Antibody Fv designs against Aphanomyces Aste57867_18108

The target was the Aste57867_18108 protein from Aphanomyces, possibly a single domain of it.

Target sequence: MPPTAPTAAASKKTIEESFRGESTRRAYNTYQKQFEAFLQAHKGGIAPEAAGTEDCTDFFHDLYTRGKKARTIDLAKSALVALFNSKSIKPNPAQDAIARQYIVGLQKFNKKNNID

Starting heavy (HC) and light (LC) variable domains, each numbered sequentially: VH: QVQLTESGPGLVAPSQSLSITCTVSGFSLTLFGIHWVRQPPGKGLEWLVVINFDGKENYNSALKSRLSISKDNSKSQVFLKMNSLQTDDTAMYYCARMNSKAYWGQGTTLTVSS VL: DIELTQSPATLSVTPGDSVSLSCRASQSIEGHLHWYQQKSHESPRLLIKYASMLLSGIPSRFSGSGSGTDFTLSINSVETEDFGMYFCQQSDDGVVTFGGGTKLEIK

The two are predicted to dock like this:
């Protein structure tokens, strides 16, 4: 058996990134559950596996109309990317160019209209 | 291609029960909810009920006491039952899949008459 | 329960006219309002979702606006193929409501 390589003491940055990973996982779970609830409430009772790019952008728009900022909605997009990856859905609906374009469009709209 | 087809009895006497079937193709009932909507002649659309992908049911509150819905995922069929029919239940009955795109069956006519 | 009230019940117009159809919700539904067209002897057809987003293949003469409780469907320069019924629809907590409809008819 090859000797187990000693685990060098993790750098402070590595430890901090593990904590941020847990904080990120909690945030992702929150938005993933909100997306699932959104699908049940507004999208005709479909499973997450059946959601497409338009269902994702509709969810982002719903977050926007409820006052979420573009930075927060971009985090929600990352959470949905993770959701679809965990279900092995390809292509990933939340990574589609249209989903990215919605986020960019929201940022430009907010700047032009002085909306937070 | 997504298709929905309703089938039912056509003519039913008052006080009897309606049983109609929605047969779907091109998608799985384990992924999509199916809605029933009716339309009396010359009138508007009235939503009746949905059965979600996971089997959760939501009903029109005014009609809930007379309605039930069920499905058979393996046969791609959804079943609507309505009890205590009256003449004002005469309508076209549709099944539909309602998400970012909407797909409707052609409808089946129910006439409730003596 | 959320109710949707459409007005007017009937619009009689000549092709080429521009029209607006109203849908009012009994409480705020934010932007969760959709518009259907139904031609004679046909199943309903989704035109607009989320108050203002046209579905693929819908002519640009159709537009939608509004949020909260007041919503409008506009048709610029009505064509003969546009006559029929128009319904607004919302979904909240998995419960669906349709408006009573507006009939668009030739004058």
């Amino acid at each position: 058996m090859p000797p187990t390589a000693p685990t060098a003491a993790a750098s402070k940055k590595t430890i901090e990134e593990s904590f941020r990973g847990e904080s990120t996982r909690r945030a992702y779970n929150t938005y993933q559950k909100q997306f699932e609830a959104f699908l049940q409430a507004h999208k005709g009772g479909i499973a997450p596996e059946a959601a497409g790019t338009e269902d994702c952008t509709d969810f982002f728009h719903d977050l926007y109309t409820r006052g979420k900022k573009a930075r927060t909605i971009d985090l929600a997009k990352s959470a949905l990317v993770a959701l679809f990856n965990s279900k092995s859905i390809k292509p990933n609906p939340a990574q589609d160019a249209i989903a990215r374009q919605y986020i960019v469009g929201l940022q430009k709209f907010n700047k032009k209209n002085n909306i937070d | 291609q997504v298709q929905l087809t309703e089938s039912g009895p056509g003519l039913v006497a008052p006080s009897q029960s309606l049983s109609i079937t929605c047969t779907v193709s091109g998608f799985s009932l384990t992924l999509f909810g199916i809605h029933w909507v009716r339309q009396p002649p010359g009138k508007g659309l009235e939503w009746l009920v949905v059965i979600n992908f996971d089997g959760k049911e939501n009903y029109n509150s005014a009609l809930k006491s007379r309605l039930s819905i069920s499905k058979d995922n393996s046969k791609s069929q959804v079943f609507l039952k309505m009890n205590s029919l009256q003449t004002d239940d005469t309508a076209m009955y549709y099944c539909a899949r309602m998400n970012s795109k909407a797909y409707w069956g052609q409808g089946t006519t129910l006439t409730v008459s003596s | 329960d959320i109710e949707l009230t459409q007005s007017p019940a009937t619009l009689s117009v000549t092709p080429g006219d521009s029209v607006s159809l109203s849908c009012r919700a009994s409480q705020s539904i934010e932007g969760h309002l959709h518009w259907y067209q139904q031609k004679s002897h046909e199943s309903p057809r989704l035109l607009i979702k989320y108050a203002s987003m046209l579905l693929s293949g819908i002519p640009s003469r159709f537009s939608g606006s509004g949020s909260g409780t007041d919503f409008t469907l506009s048709i610029n320069s009505v064509e003969t193929e546009d006559f029929g019924m128009y319904f607004c629809q919302q979904s909240d907590d998995g419960v669906v409501t349709f408006g009573g409809g507006t009939k668009l008819e030739i004058k």

Nothing was measured in a laboratory, and all structures and outcomes here are computed predictions.

The first step was HC M98F, in CDR-H3, where methionine made a backbone hydrogen bond with target Gly44. The variant scored level with the parent sequence and was not kept. Phenylalanine only grazed target Lys43 and Gly44, and the hydrogen bond disappeared. Small packing gains elsewhere may have offset that loss.

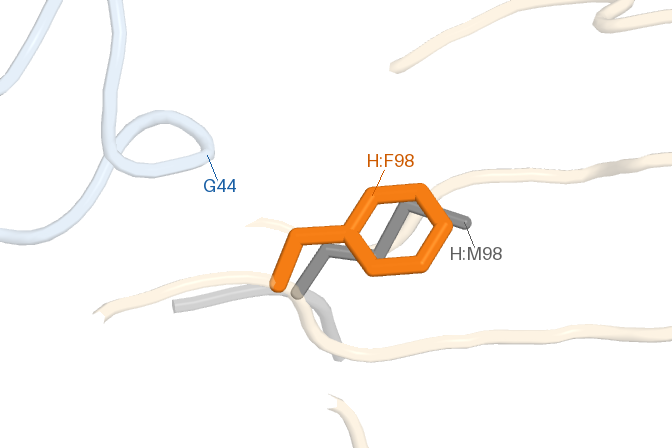
HC M98F beside target Gly44, with the old side chain in gray, the new one in orange and the target in blue. These views use one predicted model apiece and draw its polar contacts as dashes; some don't hold up in repeat predictions, and the text doesn't count them.

LC D93N removed the charge from a CDR-L3 aspartate that brushed target Ala41. The score hardly moved, so the parent sequence stayed. Asparagine was just as peripheral, suggesting that the charge mattered little there.

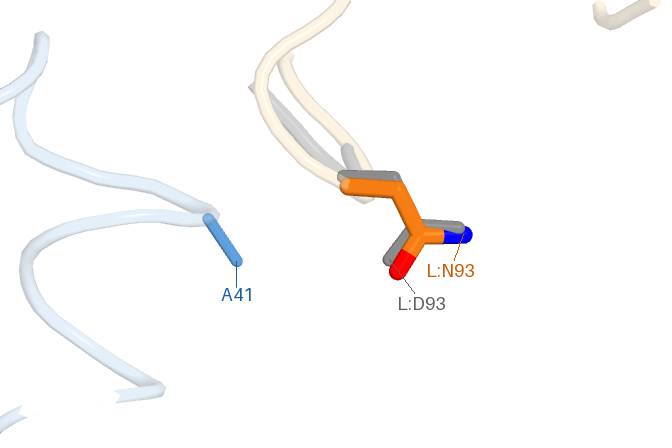
LC D93N beside target Ala41.

HC N99D added a charge in CDR-H3, where asparagine lay against target Ile46. This design scored above the parent sequence and took its place. Aspartate still rested on Ile46, and the contacts changed around it. LC Tyr50 gained packing and a hydrogen bond with target Lys43, LC His32 reached target Phe38, and HC Met98 lost its bond to Gly44. A negative charge may suit the surroundings of Lys43, although no direct salt bridge appeared.

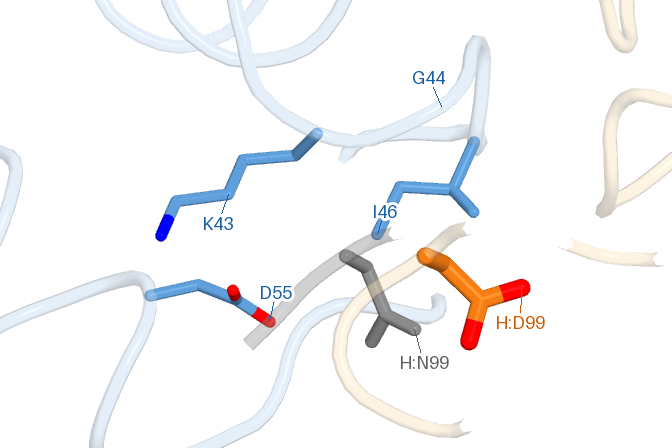
HC N99D with target Lys43, Gly44, Ile46 and Asp55.

Next came HC F53L in CDR-H2. The phenylalanine covered target Ile46, Ala47 and Pro48, and its backbone hydrogen-bonded to Gly45. With leucine the design scored far below the parent sequence and was discarded. No reliable binding pose was predicted. Leucine is also hydrophobic, so the ring's broad, flat surface was probably what suited this target loop.

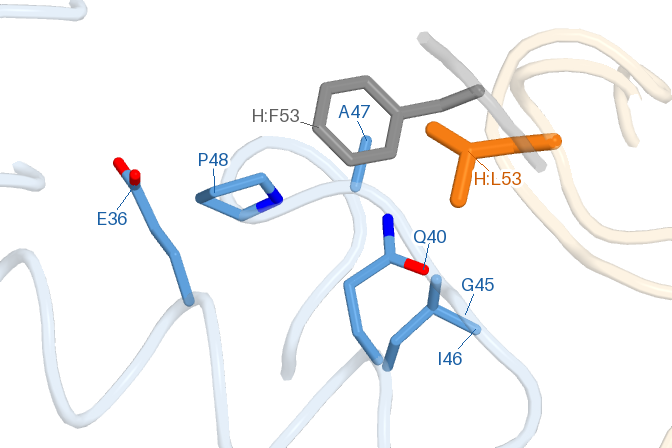
HC F53L with target Gln40 and the stretch from Gly45 to Pro48.

HC L31A + F53Q + D54N altered that phenylalanine along with two other contacts: Leu31 made a backbone hydrogen bond with target Ala47, and Asp54 hydrogen-bonded to target Gln40. The combination fell far below the parent sequence and was dropped. Its placement on the target was uncertain. Losing the ring could have been enough, but the three effects could not be separated.

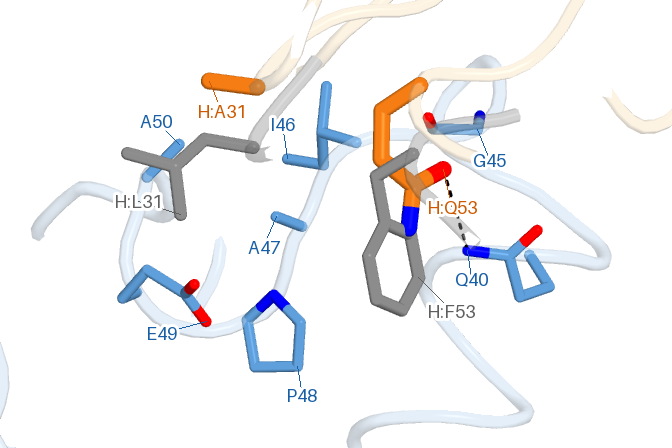
HC F53Q and L31A with target Gln40 and the stretch from Gly45 to Ala50.

HC F53I put a beta-branched side chain in place of the ring lying over target Ile46 to Pro48. It scored far below the parent sequence, which retained Phe53. Again no dependable pose emerged. Two single aliphatic replacements now suggested that hydrophobicity was insufficient without the size or shape of the ring.

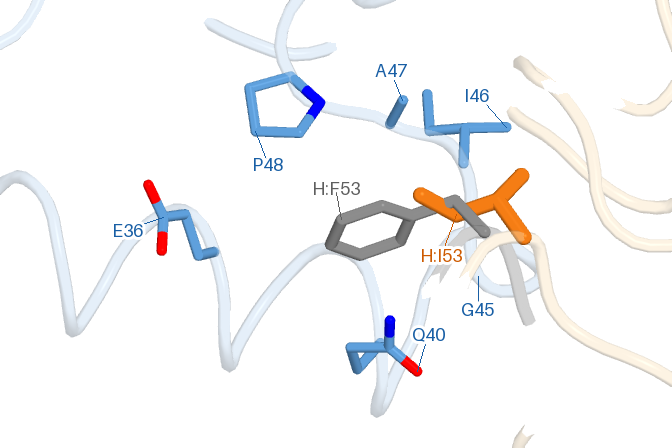
HC F53I with target Gln40, Gly45, Ile46, Ala47 and Pro48.

The following step combined HC H35N + HC N52Q + LC D92L. His35 touched target Gly44 and hydrogen-bonded to its backbone, Asn52 rested on Gly45, and Asp92 met His42 while making a backbone bond with Ala41. The result scored below the parent sequence and was set aside. Gln52 reached the backbone of target Gln40, and Leu92 made a backbone bond to His42, but Asn35 had no stable contact. The bonds from HC Gly33 to Gly45 and from LC Ser91 to Ala41 also vanished. A looser hold on the target backbone was a plausible cause, though no one replacement could be blamed.

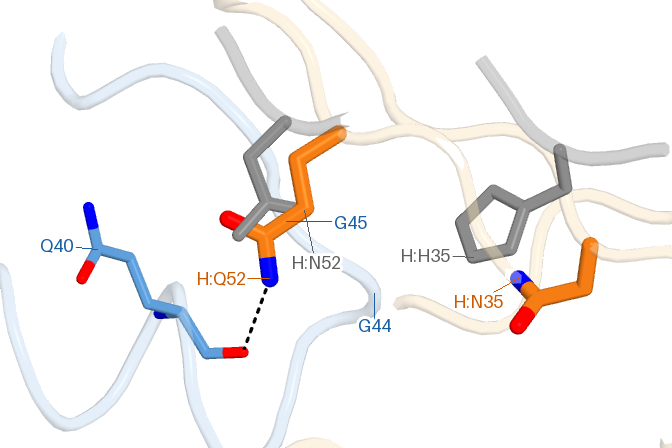
HC N52Q and H35N with target Gln40, Gly44 and Gly45.

In HC V50Y + HC F53D + LC D93N, the valine and aspartate being replaced only skimmed target Gly44 and Ala41, respectively, while Phe53 covered Ile46 to Pro48. This set scored far below the parent sequence and went no further. It yielded no trustworthy pose. D93N had been neutral alone, so the likelier causes were a small charged residue on a nonpolar patch at 53, added bulk at 50, or both.

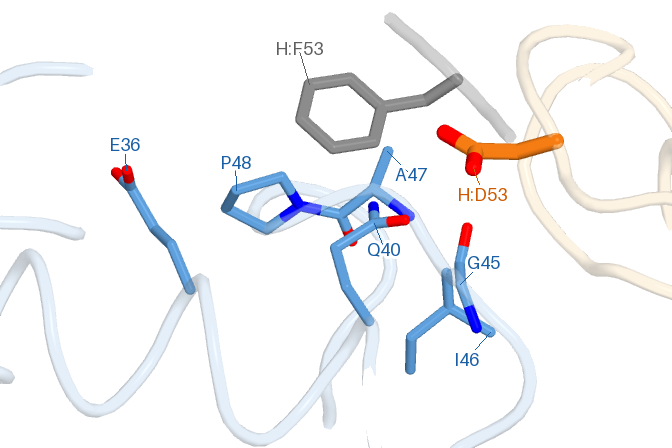
HC F53D with target Gln40 and residues Gly45 to Pro48.

HC G33K + LC D92K + LC G94N changed three residues that bonded backbone to backbone with the target, Gly33 with Gly45 and the other two with Ala41. The score landed far below that of the parent sequence, and none was adopted. The complex could not be modelled with confidence. Glycine lets two backbones approach closely, so new side chains may have crowded the interface, although the charge reversal at 92 could also have contributed.

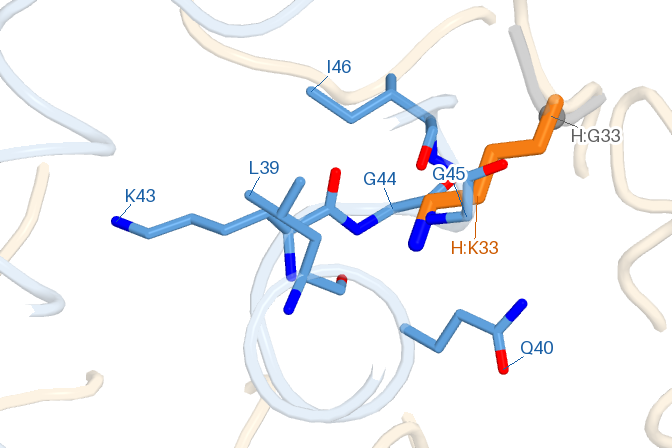
HC G33K laid onto the pose of the parent sequence, with target Leu39, Gln40 and Lys43 to Ile46.

LC E30R reversed the charge of a CDR-L1 glutamate that sat close to the likewise negative target Asp62. It scored above the parent sequence and was carried forward. Arginine formed a salt bridge with Asp62 and lay along Thr65 and Arg66 of the same target helix. Turning repulsion into attraction probably explained the gain, and apparently outweighed the new proximity to positive Arg66.

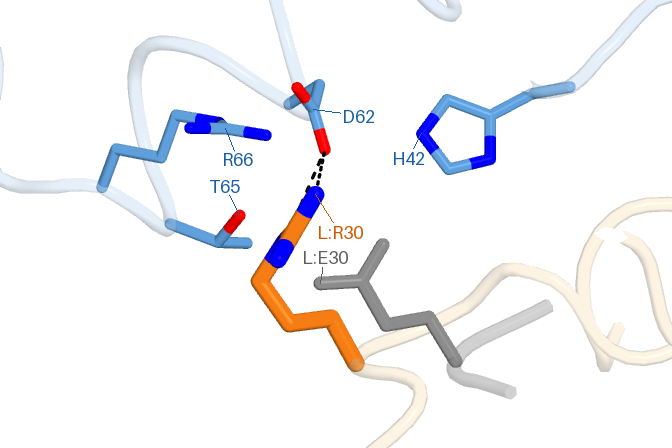
LC E30R with target His42, Asp62, Thr65 and Arg66.

LC D93N was then tried on this newer parent sequence, where the aspartate still only brushed target Ala41. The two designs scored about alike, and aspartate stayed. Asparagine added no contact, and LC His32 lost its packing on target Phe38 at no evident cost.

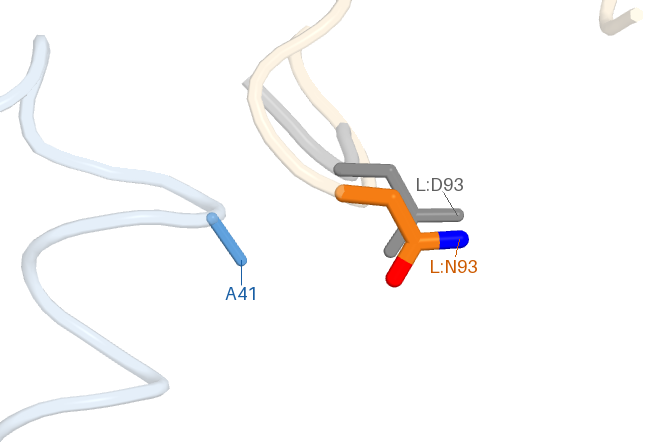
LC D93N near target Ala41.

LC D92E lengthened the neighboring acid, which at this point made only slight contact with target Ala41 and His42. The variant scored on a par with the parent sequence and was not retained. Glutamate remained marginal, so the extra reach seemed to find no partner. LC Ser91 lost its bond to the His42 backbone.

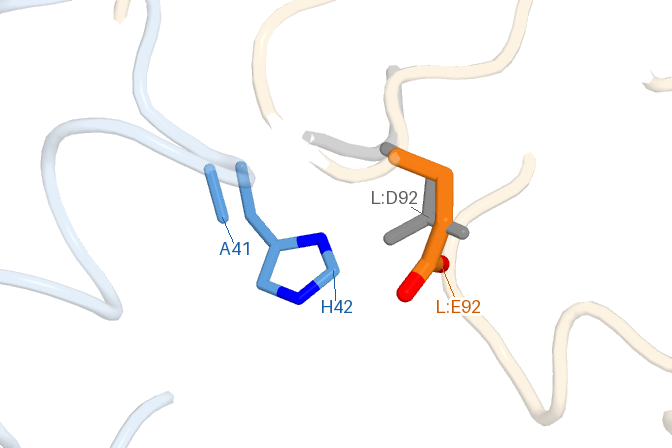
LC D92E with target Ala41 and His42.

HC G33M + HC S100T + LC Y50N touched three loops. Gly33 bonded to the backbone of target Gly45, Ser100 hydrogen-bonded to Lys43 and Asp55, and Tyr50 lay on Asp58. The design scored far below the parent sequence and was abandoned. No convincing pose was found. As with lysine, a long side chain at 33 may have blocked the approach to the target loop, but neither step changed that position alone.

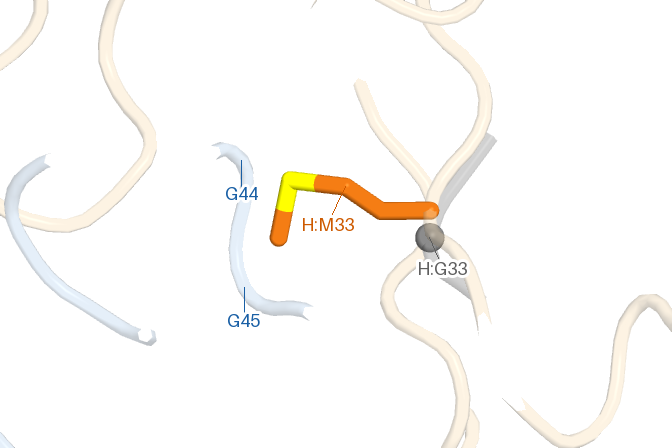
HC G33M with target Gly44 and Gly45.

LC Y50S + S91R + G94S replaced the tyrosine on target Asp58, a serine with two-way hydrogen bonding to His42, and the glycine bonded to Ala41. Together they scored roughly even with the parent sequence, which remained in place. Both new serines made only glancing contact, while Arg91 kept its backbone bond to His42 and packed against it. LC His32 lost its bond to target Asp62 and HC Ser100 its bond to Lys43, but the heavy chain regained contacts with Gly44. Gains and losses may have cancelled.

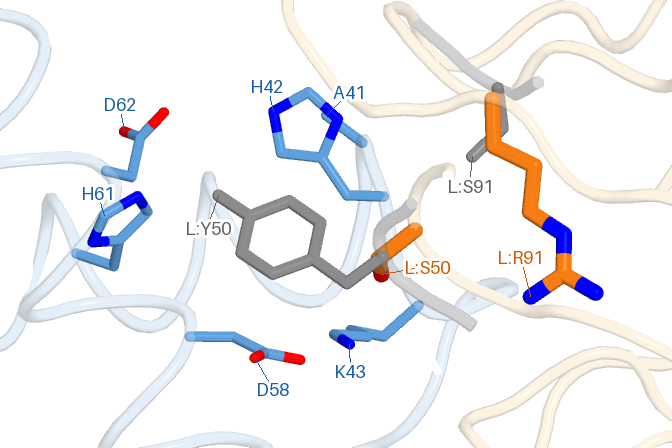
LC S91R and Y50S with target Ala41, His42, Lys43, Asp58 and Asp62.

The next step was HC N52Q + HC N58L + LC S91I. Asn52 rested on target Gly45, Asn58 had no lasting target contact, and Ser91 hydrogen-bonded with His42. This combination scored above the parent sequence, and all three replacements were kept. The longer Gln52 bonded to both the backbone and side chain of target Gln40. Ile91 packed on His42 while keeping the backbone bond, and LC Asp93 gained a backbone bond with Ala41. Leu58 stayed off the target. The new contacts offered a likely explanation, but no replacement was isolated, and N52Q had earlier been part of a set that scored lower.

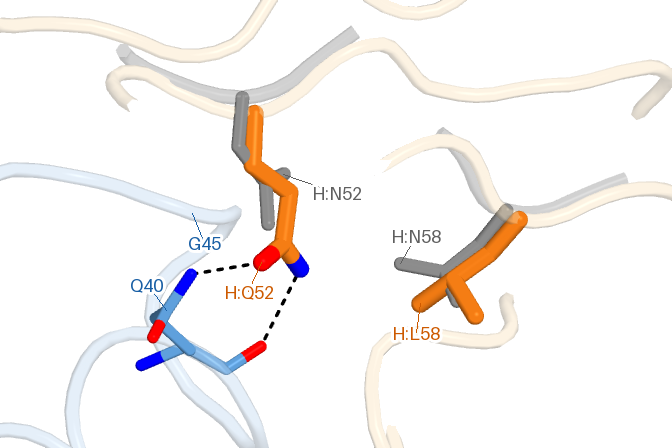
HC N52Q and N58L with target Gln40 and Gly45.

HC T30A + F32Y + M98L involved a threonine at the fringe of target Ala47, a phenylalanine against Ile46 and Ala50, and a methionine grazing Lys43 and Gly44. The score was essentially that of the parent sequence, so the set was left out. Each new residue reproduced the old contacts. Tyrosine presumably preserved the useful ring, with no target partner for its hydroxyl.

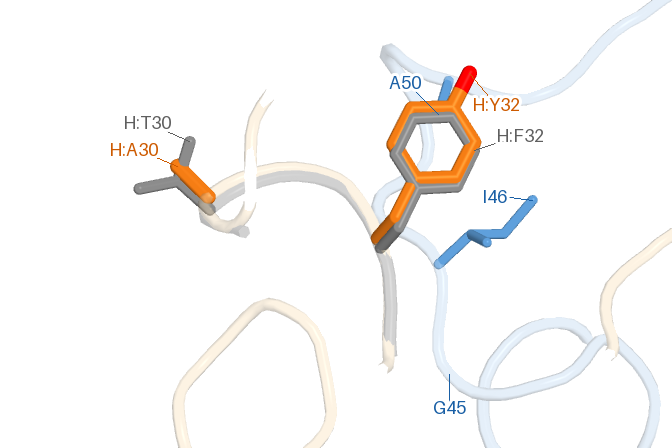
HC F32Y and T30A with target Gly45, Ile46 and Ala50.

HC F53K + HC K56F + LC I91N replaced the ring on target Gln40, Ile46 and Ala47, a lysine just touching Gln40, and the isoleucine on His42. It scored far below the parent sequence and was rejected. Lys53 still lay along Gly45 to Ala47 but lacked the backbone bond to Gly45. Phe56 found no consistent contact, and Asn91 exchanged packing on His42 for another hydrogen bond. HC Gly33, His35 and Asp54 all lost their bonds to the target. Removal of Phe53 was the likeliest cause, given the earlier single replacements.

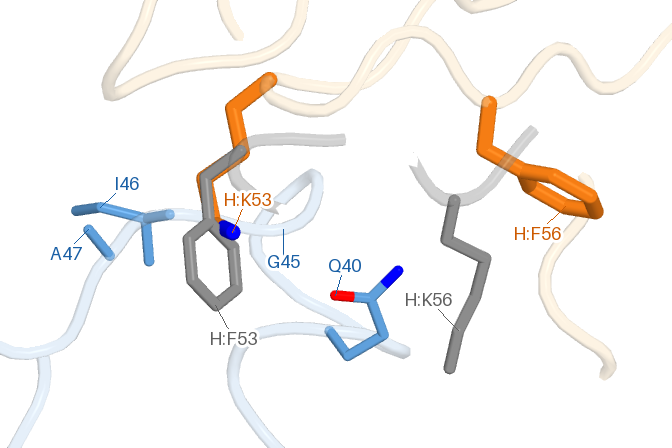
HC F53K and K56F with target Gln40, Gly45, Ile46 and Ala47.

The best design overall carried HC N52Q + N58L + N99D and LC E30R + S91I. It scored far above the starting design, with a confidently predicted interface.

Final sequences: VH: QVQLTESGPGLVAPSQSLSITCTVSGFSLTLFGIHWVRQPPGKGLEWLVVIQFDGKELYNSALKSRLSISKDNSKSQVFLKMNSLQTDDTAMYYCARMDSKAYWGQGTTLTVSS VL: DIELTQSPATLSVTPGDSVSLSCRASQSIRGHLHWYQQKSHESPRLLIKYASMLLSGIPSRFSGSGSGTDFTLSINSVETEDFGMYFCQQIDDGVVTFGGGTKLEIK

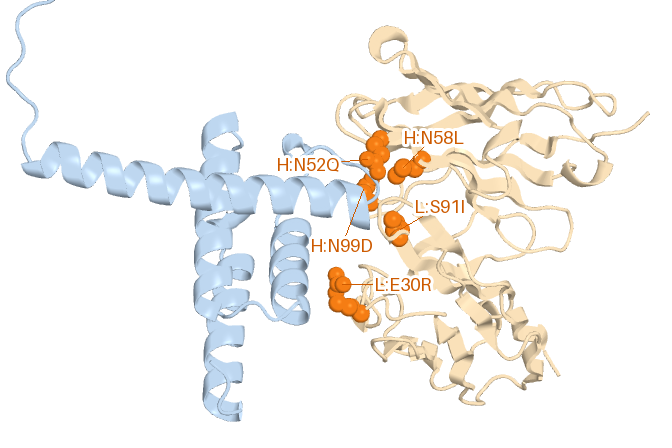
The final complex, with the target in pale blue, the binder in pale orange and side chains that differ from the start as orange spheres.

The predictions favored a binder that fitted closely around the target loop from Lys43 to Ala47, largely through backbone hydrogen bonds. HC Leu31, Gly33 and His35 supplied these, and aromatic rings at HC 32 and 53 covered Ile46 and its neighbors. Phe53 had the clearest support, since every variant without it scored far lower. Position 32 tolerated tyrosine. Keeping Gly33 and His35 was also favored, though only on evidence from combined replacements.

Around that loop, the predictions favored aspartate at HC 99 and arginine at LC 30, facing target Asp62, each supported by a single replacement. The best design also offered hydrogen-bonding side chains to target Gln40 (HC Gln52 and Asp54), Asp55 (HC Ser100) and Asp62 (LC His32), and LC Lys49 paired with Glu54. CDR-L3 met Ala41 and His42 mostly through its backbone, with Ile91 adding nonpolar packing. Conservative replacements at LC 92 and 93, and other hydrophobic residues at HC 98, made little difference. For predicted binding, the things to avoid were losing the ring at HC 53, placing an acid at LC 30 and, less certainly, adding bulk at HC 33.